Mutational series of a minibinder against a Bacteroidota GOLD domain-containing protein

The target was a GOLD domain-containing protein from Bacteroidota, with the sequence: MRNSYLIFALFAIFIMNNNAAKAQSGQELVDLCNIIADDATYLKDFQVKLDAAKPGEEKPNMKFSVVLSKSTQYRFSICNSKDYTGKAIVSLYDNNRLLGTNYLVATGKNYPFFDFKCQSTGVYHIFIDFKEGEQGLAVVLLSFVQKL

The starting minibinder, of 94 residues, had the sequence: SIILKLIRETGKEAGKDKDDTEVFVKLMDEQIEQEKNPENIKLVEKQLKIMLDAVKSGKAKDKKFQKDMAKELKKNHSDLFAALILLFVFLISQ

Computed backbone of the complex, before any changes:
């Protein structure tokens, strides 16, 4: 009885500490990303944590779906945690067609945001992975910039 | 449901395309189905009534109202309210 109580108490403490640390880190990054977003109005955030790619395997990714309105300019802002080396790459698709990204393949440069001028109301797909398959933690912030 | 009817009425009053409005009806229906907290469903209905009234009165075009509404809606961190914010942007975007 005494050993079971001690094991249960230690397990509960461990779970709470891990959850609190991760939740705080993610929310701190969202808050920072909101400050950097400047004049754009916050709509939604996407928190992404991915492990490093294993040799010979495809890069891990996360996919999100969002509905966007025509005649509207949106901004995707990328905020990487300094606790990890990974630099997030965000790619926006309407189906299989790439519409925008923060990563310029020609130079290998990651940009901190990109804008999307939406021409058609519908479902859009957001793919997020990390440059060179590195481990990373990032927030992608979707904001309203203006009507077109 | 009353929420989906409110979305259709508000889209119509805002002069939004019917097919575009149905995209948001489907989004909201899916998020309502996944919502685990019934209080969030009641809050969505309340906010949609405010939006409908604002659209009818022309207040939805006021920039201060738009900022205040967006600020209010983002206080709720549920996926249902994230969808509601996107719907609000649709309703005001003309």
């Amino acid at each position: 009885m005494r050993n079971s109580y001690l094991i249960f108490a230690l397990f509960a403490i461990f779970i709470m500490n891990n959850n609190a640390a991760k939740a705080q880190s993610g929310q701190e990054l969202v808050d920072l990303c909101n400050i950097i977003a400047d004049d754009a109005t916050y709509l939604k955030d996407f928190q992404v944590k991915l492990d490093a790619a294993k040799p010979g395997e495809e890069k891990p990714n996360m996919k999100f779906s969002v509905v966007l309105s025509k005649s509207t300019q949106y901004r995707f802002s990328i905020c990487n945690s300094k606790d990890y080396t990974g630099k997030a790459i965000v790619s926006l698709y309407d189906n299989n067609r790439l519409l925008g990204t923060n990563y310029l393949v020609a130079t290998g440069k990651n940009y901190p945001f990109f804008d999307f001028k939406c021409q058609s109301t519908g479902v859009y797909h957001i793919f997020i992975d990390f440059k060179e398959g590195e481990q990373g933690l990032a927030v992608v912030l979707l904001s309203f910039v203006q009507k077109l | 449901s009353i929420i989906l009817k409110l979305i259709r009425e508000t889209g119509k009053e805002a002069g939004k395309d019917k097919d575009d409005t149905e995209v948001f009806v489907k989004l909201m229906d899916e998020q309502i189905e996944q919502e685990k907290n019934p209080e969030n469903i009641k809050l969505v209905e309340k906010q949609l009534k405010i939006m409908l009234d604002a659209v009818k009165s022309g207040k939805a075009k006021d920039k201060k109202f738009q900022k205040d509404m967006a600020k209010e809606l983002k206080k709720n961190h549920s996926d249902l309210f994230a969808a509601l914010i996107l719907l609000f942007v649709f309703l005001i975007s003309q």

All structures and binding effects described here were computed, and none was measured.

Step 1 introduced I85Y/L86F into helix 5 of the starting binder, which could not be placed reliably on the target, leaving the contacts of I85 and L86 unknown. The double mutant was predicted to underperform the starting design and was set aside. Its position was also uncertain, so no structural reason could be given.

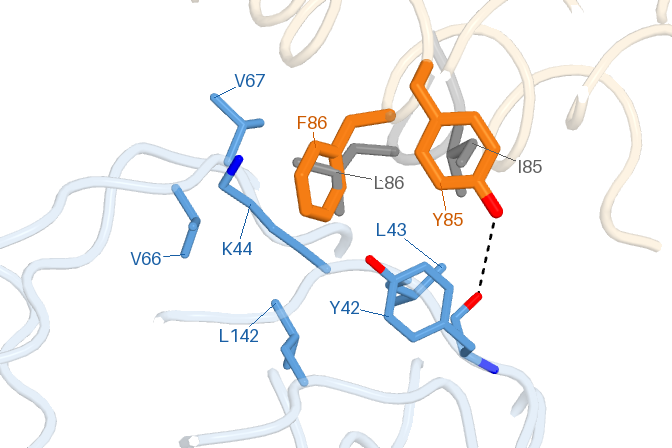
Binder mutations I85Y/L86F, with old side chains in gray, new ones in orange and target residues, including L43, K44 and V66, in blue. Dashes in these pictures mark polar contacts in a single prediction; some don't hold up in repeat predictions, and the text doesn't count them.

Step 2 applied I92Y/Q94N to the starting design, in helix 5 and the C-terminal tail, where the original contacts were likewise unknown. Introducing the pair increased predicted affinity, and this variant became the parent for subsequent mutations. Y92 made no lasting contact and N94 only grazed target K147, which did little to explain the gain.

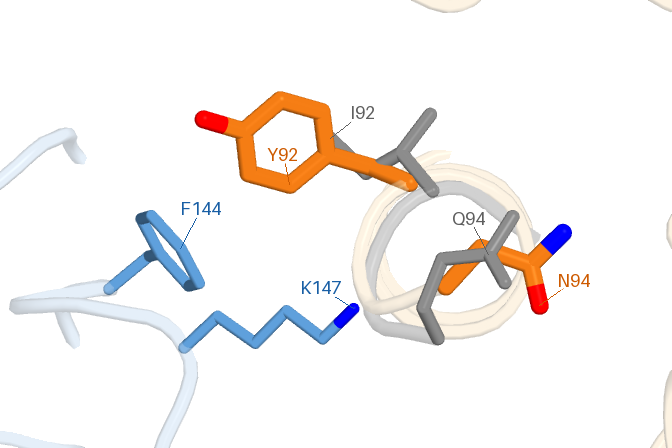
Binder mutations I92Y/Q94N with target F144 and K147.

Step 3 tested I85Y alone, replacing an isoleucine that rested against target L43. The predicted effect was a severe impairment, and the parent was kept. The mutant no longer had a well-defined binding mode, possibly because a rigid aromatic ring fitted poorly beside that target strand.

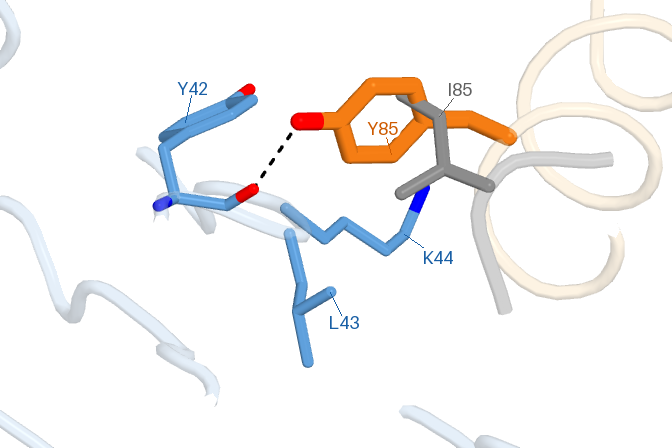
Binder mutation I85Y with target Y42, L43 and K44.

Step 4 made I85R/S93L in helix 5, where I85 touched target L43 and S93 lay against target K147, hydrogen bonding to it through the binder backbone. Predicted binding improved greatly, and both mutations were carried forward. R85 lay along target Y42 and L43 and hydrogen bonded to the L43 backbone, while L93 met target F144. Arginine can cover nonpolar surface with its stem while its tip reaches a backbone carbonyl, and leucine suits an aromatic face, so either mutation or both may have contributed.

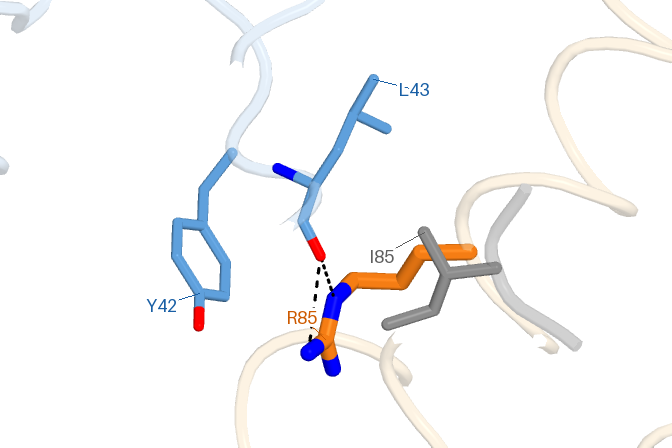
Binder mutation I85R with target Y42 and L43.

Step 5, N94Y, replaced the terminal asparagine, which now hydrogen bonded to target T72. The binder with N94Y roughly matched the parent in the predictions and was not retained. Y94 leaned on target T41 and F144, and the backbone of binder V89 gained a hydrogen bond to target K147, but binder L93 lost its contact with F144. The gains and losses may have cancelled.

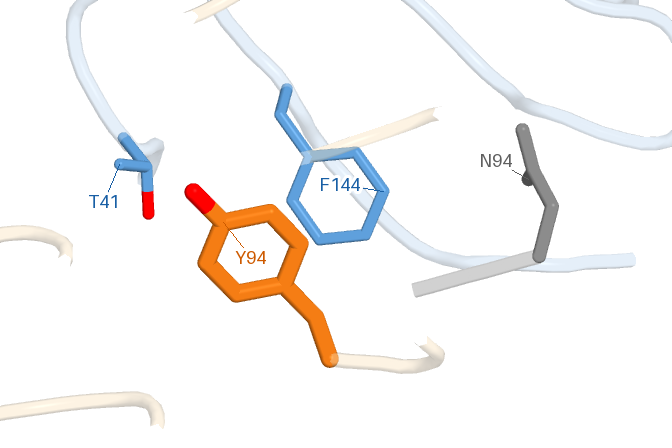
Binder mutation N94Y with target T41 and F144, the old binder superimposed on the new pose.

Step 6 introduced A82Q/L86F into helix 5, where A82 touched target K44 and L86 sat against target L43 and V66. The pair sharply decreased computed affinity and was dropped. Q82 nevertheless added a hydrogen bond to K44, and F86 reached target L43, K44, V66, L68 and L142. The broader contacts did not account for the loss, although the larger side chains may have disturbed the seating of the helix.

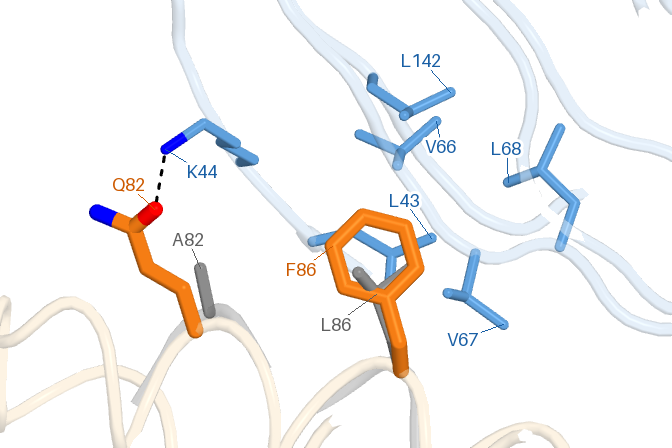
Binder mutations A82Q/L86F with target residues including L43, K44, V66 and L142.

Step 7, L86K/Y92I, changed the leucine that met target L43 and V66 and a tyrosine with no stable partner. The calculations indicated a large impairment, so the parent stood. K86 kept V66 but lost L43, and I92 remained unengaged. New contacts elsewhere, including a salt bridge from binder D79 to target K44, did not compensate. A charge beside nonpolar residues was a plausible cause, though this step alone could not separate the mutations.

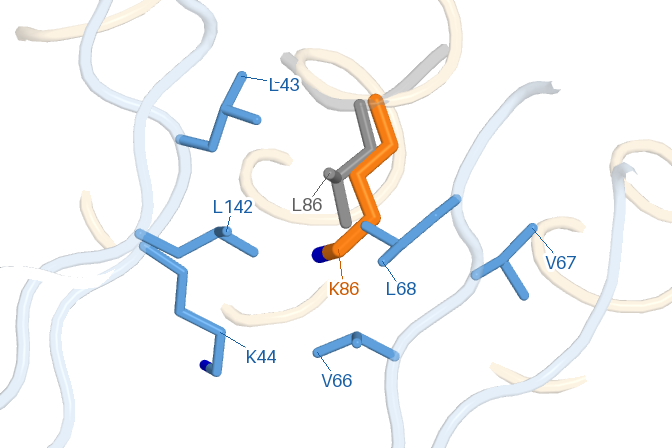
Binder mutation L86K with target residues including L43, V66 and L68.

Step 8 combined D20P/A82G. In helix 2, D20 formed a salt bridge with target K70 and both touched and hydrogen bonded to target T121, while A82 contacted target K44. Modelled binding suffered heavily, and the pair was discarded. P20 still touched T121 but made neither polar interaction, and G82 only brushed target L43 and K44, although binder D79 again paired with K44. The lost interactions may have mattered, as may the tendency of proline and glycine to destabilize helices.

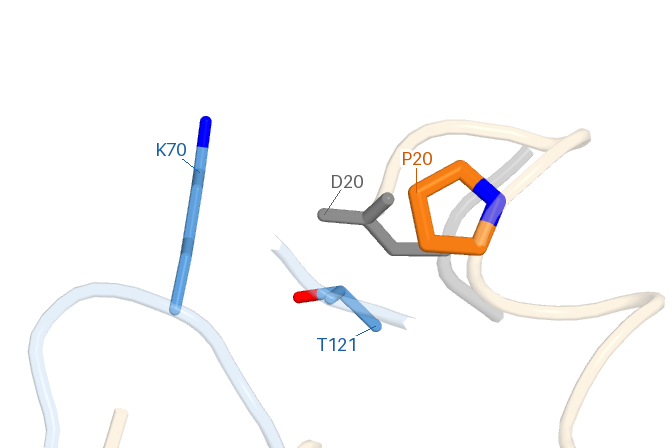
Binder mutation D20P with target K70 and T121.

Step 9 made L27F/L86S, altering a helix 2 leucine on target V67 and the helix 5 leucine on target L43 and V66. This binder was predicted to perform about as well as the parent, which was kept. F27 spread across target S65, V66 and V67, whereas S86 only skimmed target L43, V67 and S69. Binder V89 lost L43, while binder H77 and D79 gained polar contacts with target D45 and K44, respectively. These additions and the wider reach of F27 may have offset the reduced packing of helix 5.

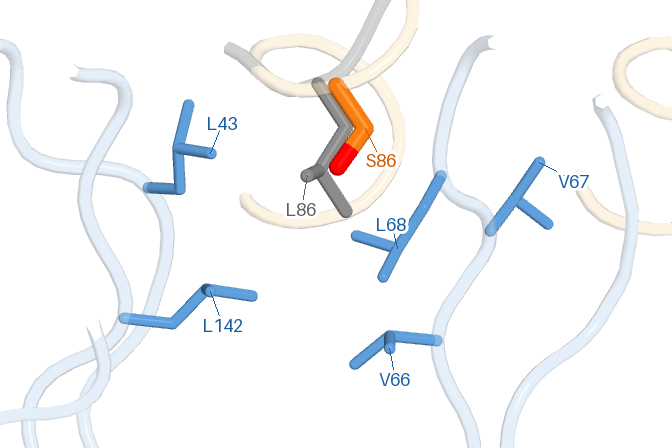
Binder mutation L86S with target residues including L43, V66 and V67.

Step 10, V89K/N94D, replaced a helix 5 valine nestled against target L43 and F144 and the asparagine bonded to target T72. Introducing these charges greatly decreased expected affinity, and neither was kept. The binder could no longer be positioned with confidence. Burying lysine in a hydrophobic patch was a likely cost, but a contribution from D94 could not be excluded.

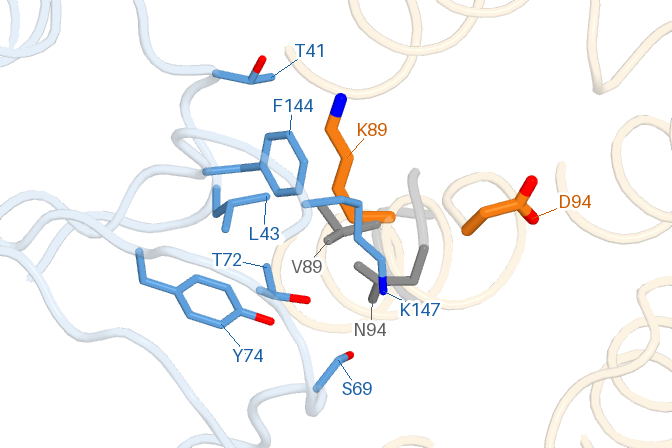
Binder mutations V89K/N94D with target residues including L43, T72 and F144.

Step 11 tested Y92I alone, restoring the starting residue at a position without persistent target contact. The prediction was an improvement, and the variant became the parent. I92 was also unengaged, but binder N94 gained a hydrogen bond to the backbone of target S71, suggesting an indirect effect on the tail. The result implicated L86K in the loss at step 7 and hinted that the gain at step 2 had come from Q94N.

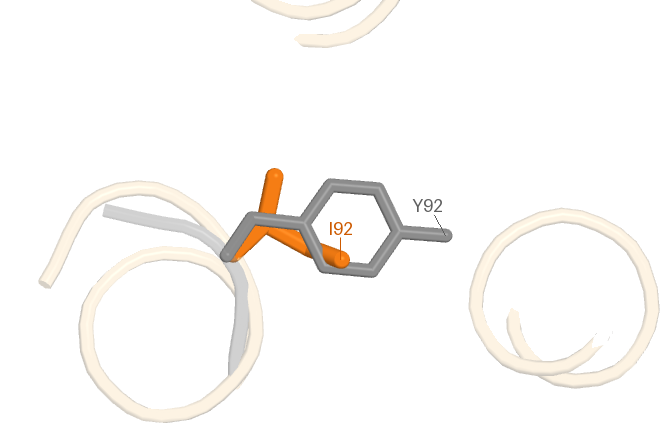
Binder mutation Y92I, with no target residue near enough to be drawn.

Step 12, A82D, replaced the alanine adjoining target K44. Predicted binding was essentially unaffected, and alanine was retained. D82 touched K44 without forming a salt bridge, and binder V89 gained contact with target Y74. Placing an acid near the lysine was apparently not enough to confer a benefit.

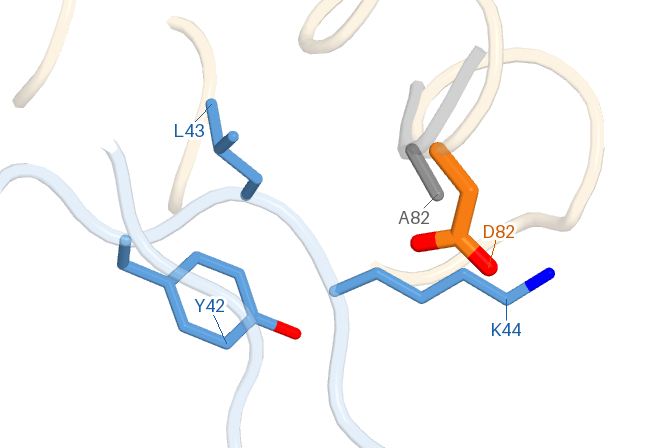
Binder mutation A82D with target Y42, L43 and K44.

Step 13 introduced H77F in a binder loop, where histidine made only glancing contact with target Q27 and Y42. The mutant approximately matched the parent in computed binding and was not adopted. F77 settled against Y42, but this aromatic contact was perhaps too peripheral to matter.

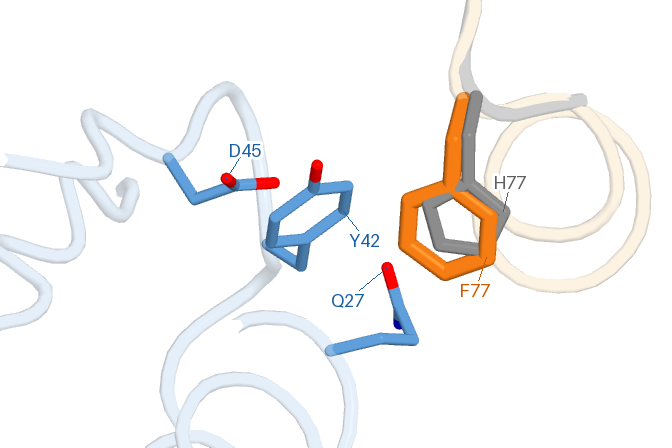
Binder mutation H77F with target Q27, Y42 and D45.

Step 14, L27M/H77F, paired the same loop mutation with replacement of the leucine on target V67. Together they left predicted affinity about the same, and the parent was unchanged. M27 preserved the V67 contact, F77 again met target Y42, and binder F24 picked up target T121. Methionine appeared to be a comparable nonpolar substitute for leucine here.

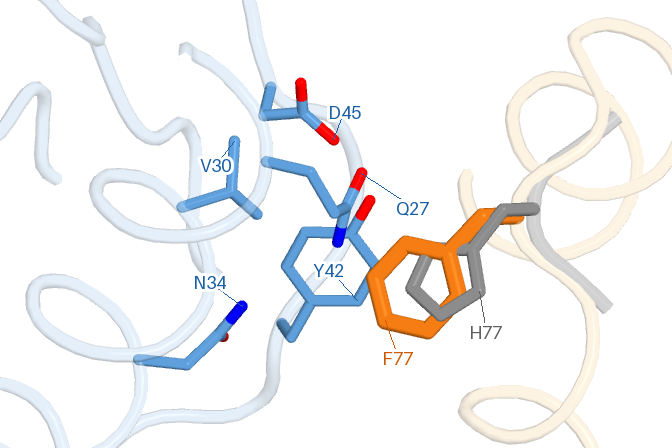
Binder mutation H77F with target residues including Q27, N34 and Y42.

Step 15, L93F, enlarged the residue resting on target F144. The modelled result was roughly neutral, and leucine stayed. F93 contacted target F144 and K147, but binder V89 lost target L43, and binder N94 lost its hydrogen bonds to the backbone of target K70 and S71. The ring seemed to gain contact at its neighbors' expense.

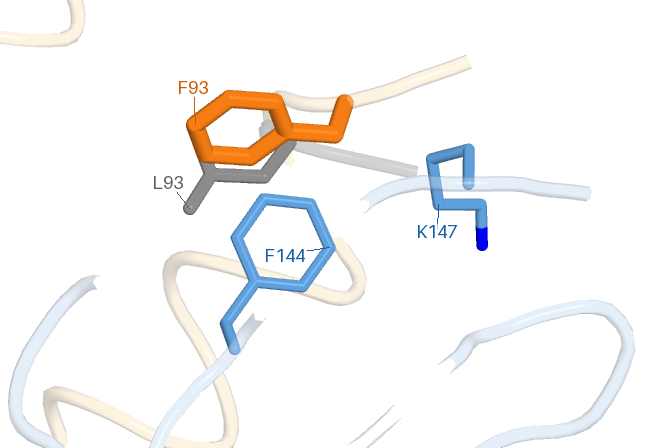
Binder mutation L93F with target F144 and K147.

Step 16 made R85Q/L86I. R85 had covered target Y42 and L43 and bonded to the L43 backbone, and L86 had touched target L43 and V66. Predicted binding suffered greatly, and the pair was rejected. Q85 still touched L43 but bonded to the Y42 backbone instead, and I86 scarcely reached target V66 and V67. Shortening one side chain and branching the other nearer the backbone may have loosened helix 5, despite new contacts from binder V23 and F24. Neither mutation was tested alone.

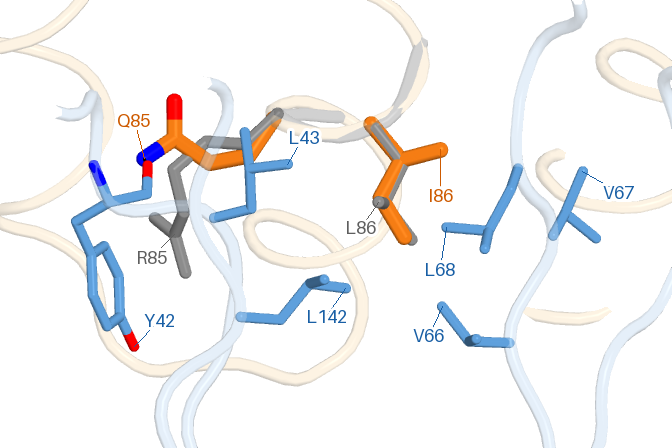
Binder mutations R85Q/L86I with target residues including Y42, L43, V66 and V67.

The best design overall was that of step 11, which differed from the start by I85R/S93L/Q94N and was predicted to bind far better. Its sequence was: SIILKLIRETGKEAGKDKDDTEVFVKLMDEQIEQEKNPENIKLVEKQLKIMLDAVKSGKAKDKKFQKDMAKELKKNHSDLFAALRLLFVFLILN

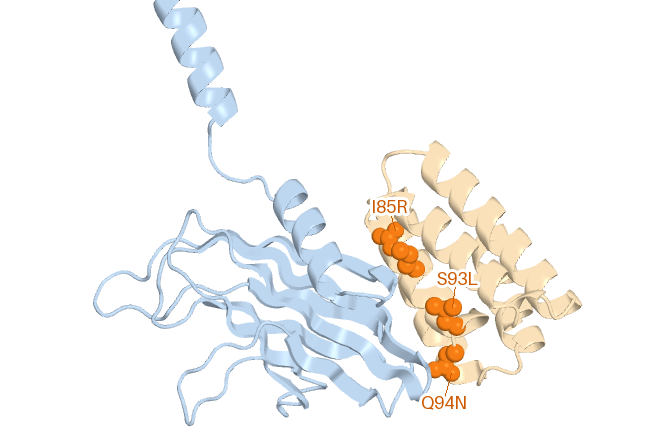
The final complex, with the target in pale blue, the binder in pale orange and side chains differing from the start as orange spheres.

Taken together, the predictions favored a binder that covered target L43, V66 and F144 with medium-sized aliphatic side chains, namely L86, V89 and L93 of helix 5. Binder V23, F24 and L27 of helix 2 gathered on target V67, with further support from binder F90 on target S69 and binder K74 on target N34 and Y42. Around this core, the favored design had arginine at 85 reaching the target L43 backbone, aspartate at 20 engaging target K70 and T121, and asparagine at 94 hydrogen bonding to target K70, S71, T72 and K147. Isoleucine was preferred to tyrosine at 92, despite lacking a steady contact.

The predictions disfavored tyrosine at binder position 85 and lysine at 86, as well as A82Q/L86F, D20P/A82G, V89K/N94D and R85Q/L86I, each of which could be judged only as a pair. Serine at 86 was tolerated alongside L27F. Aromatic residues at 77, 93 or 94 made new contacts without predicted benefit, so the calculations gave more reason to preserve the aliphatic core and its flanking hydrogen bonds than to add bulk.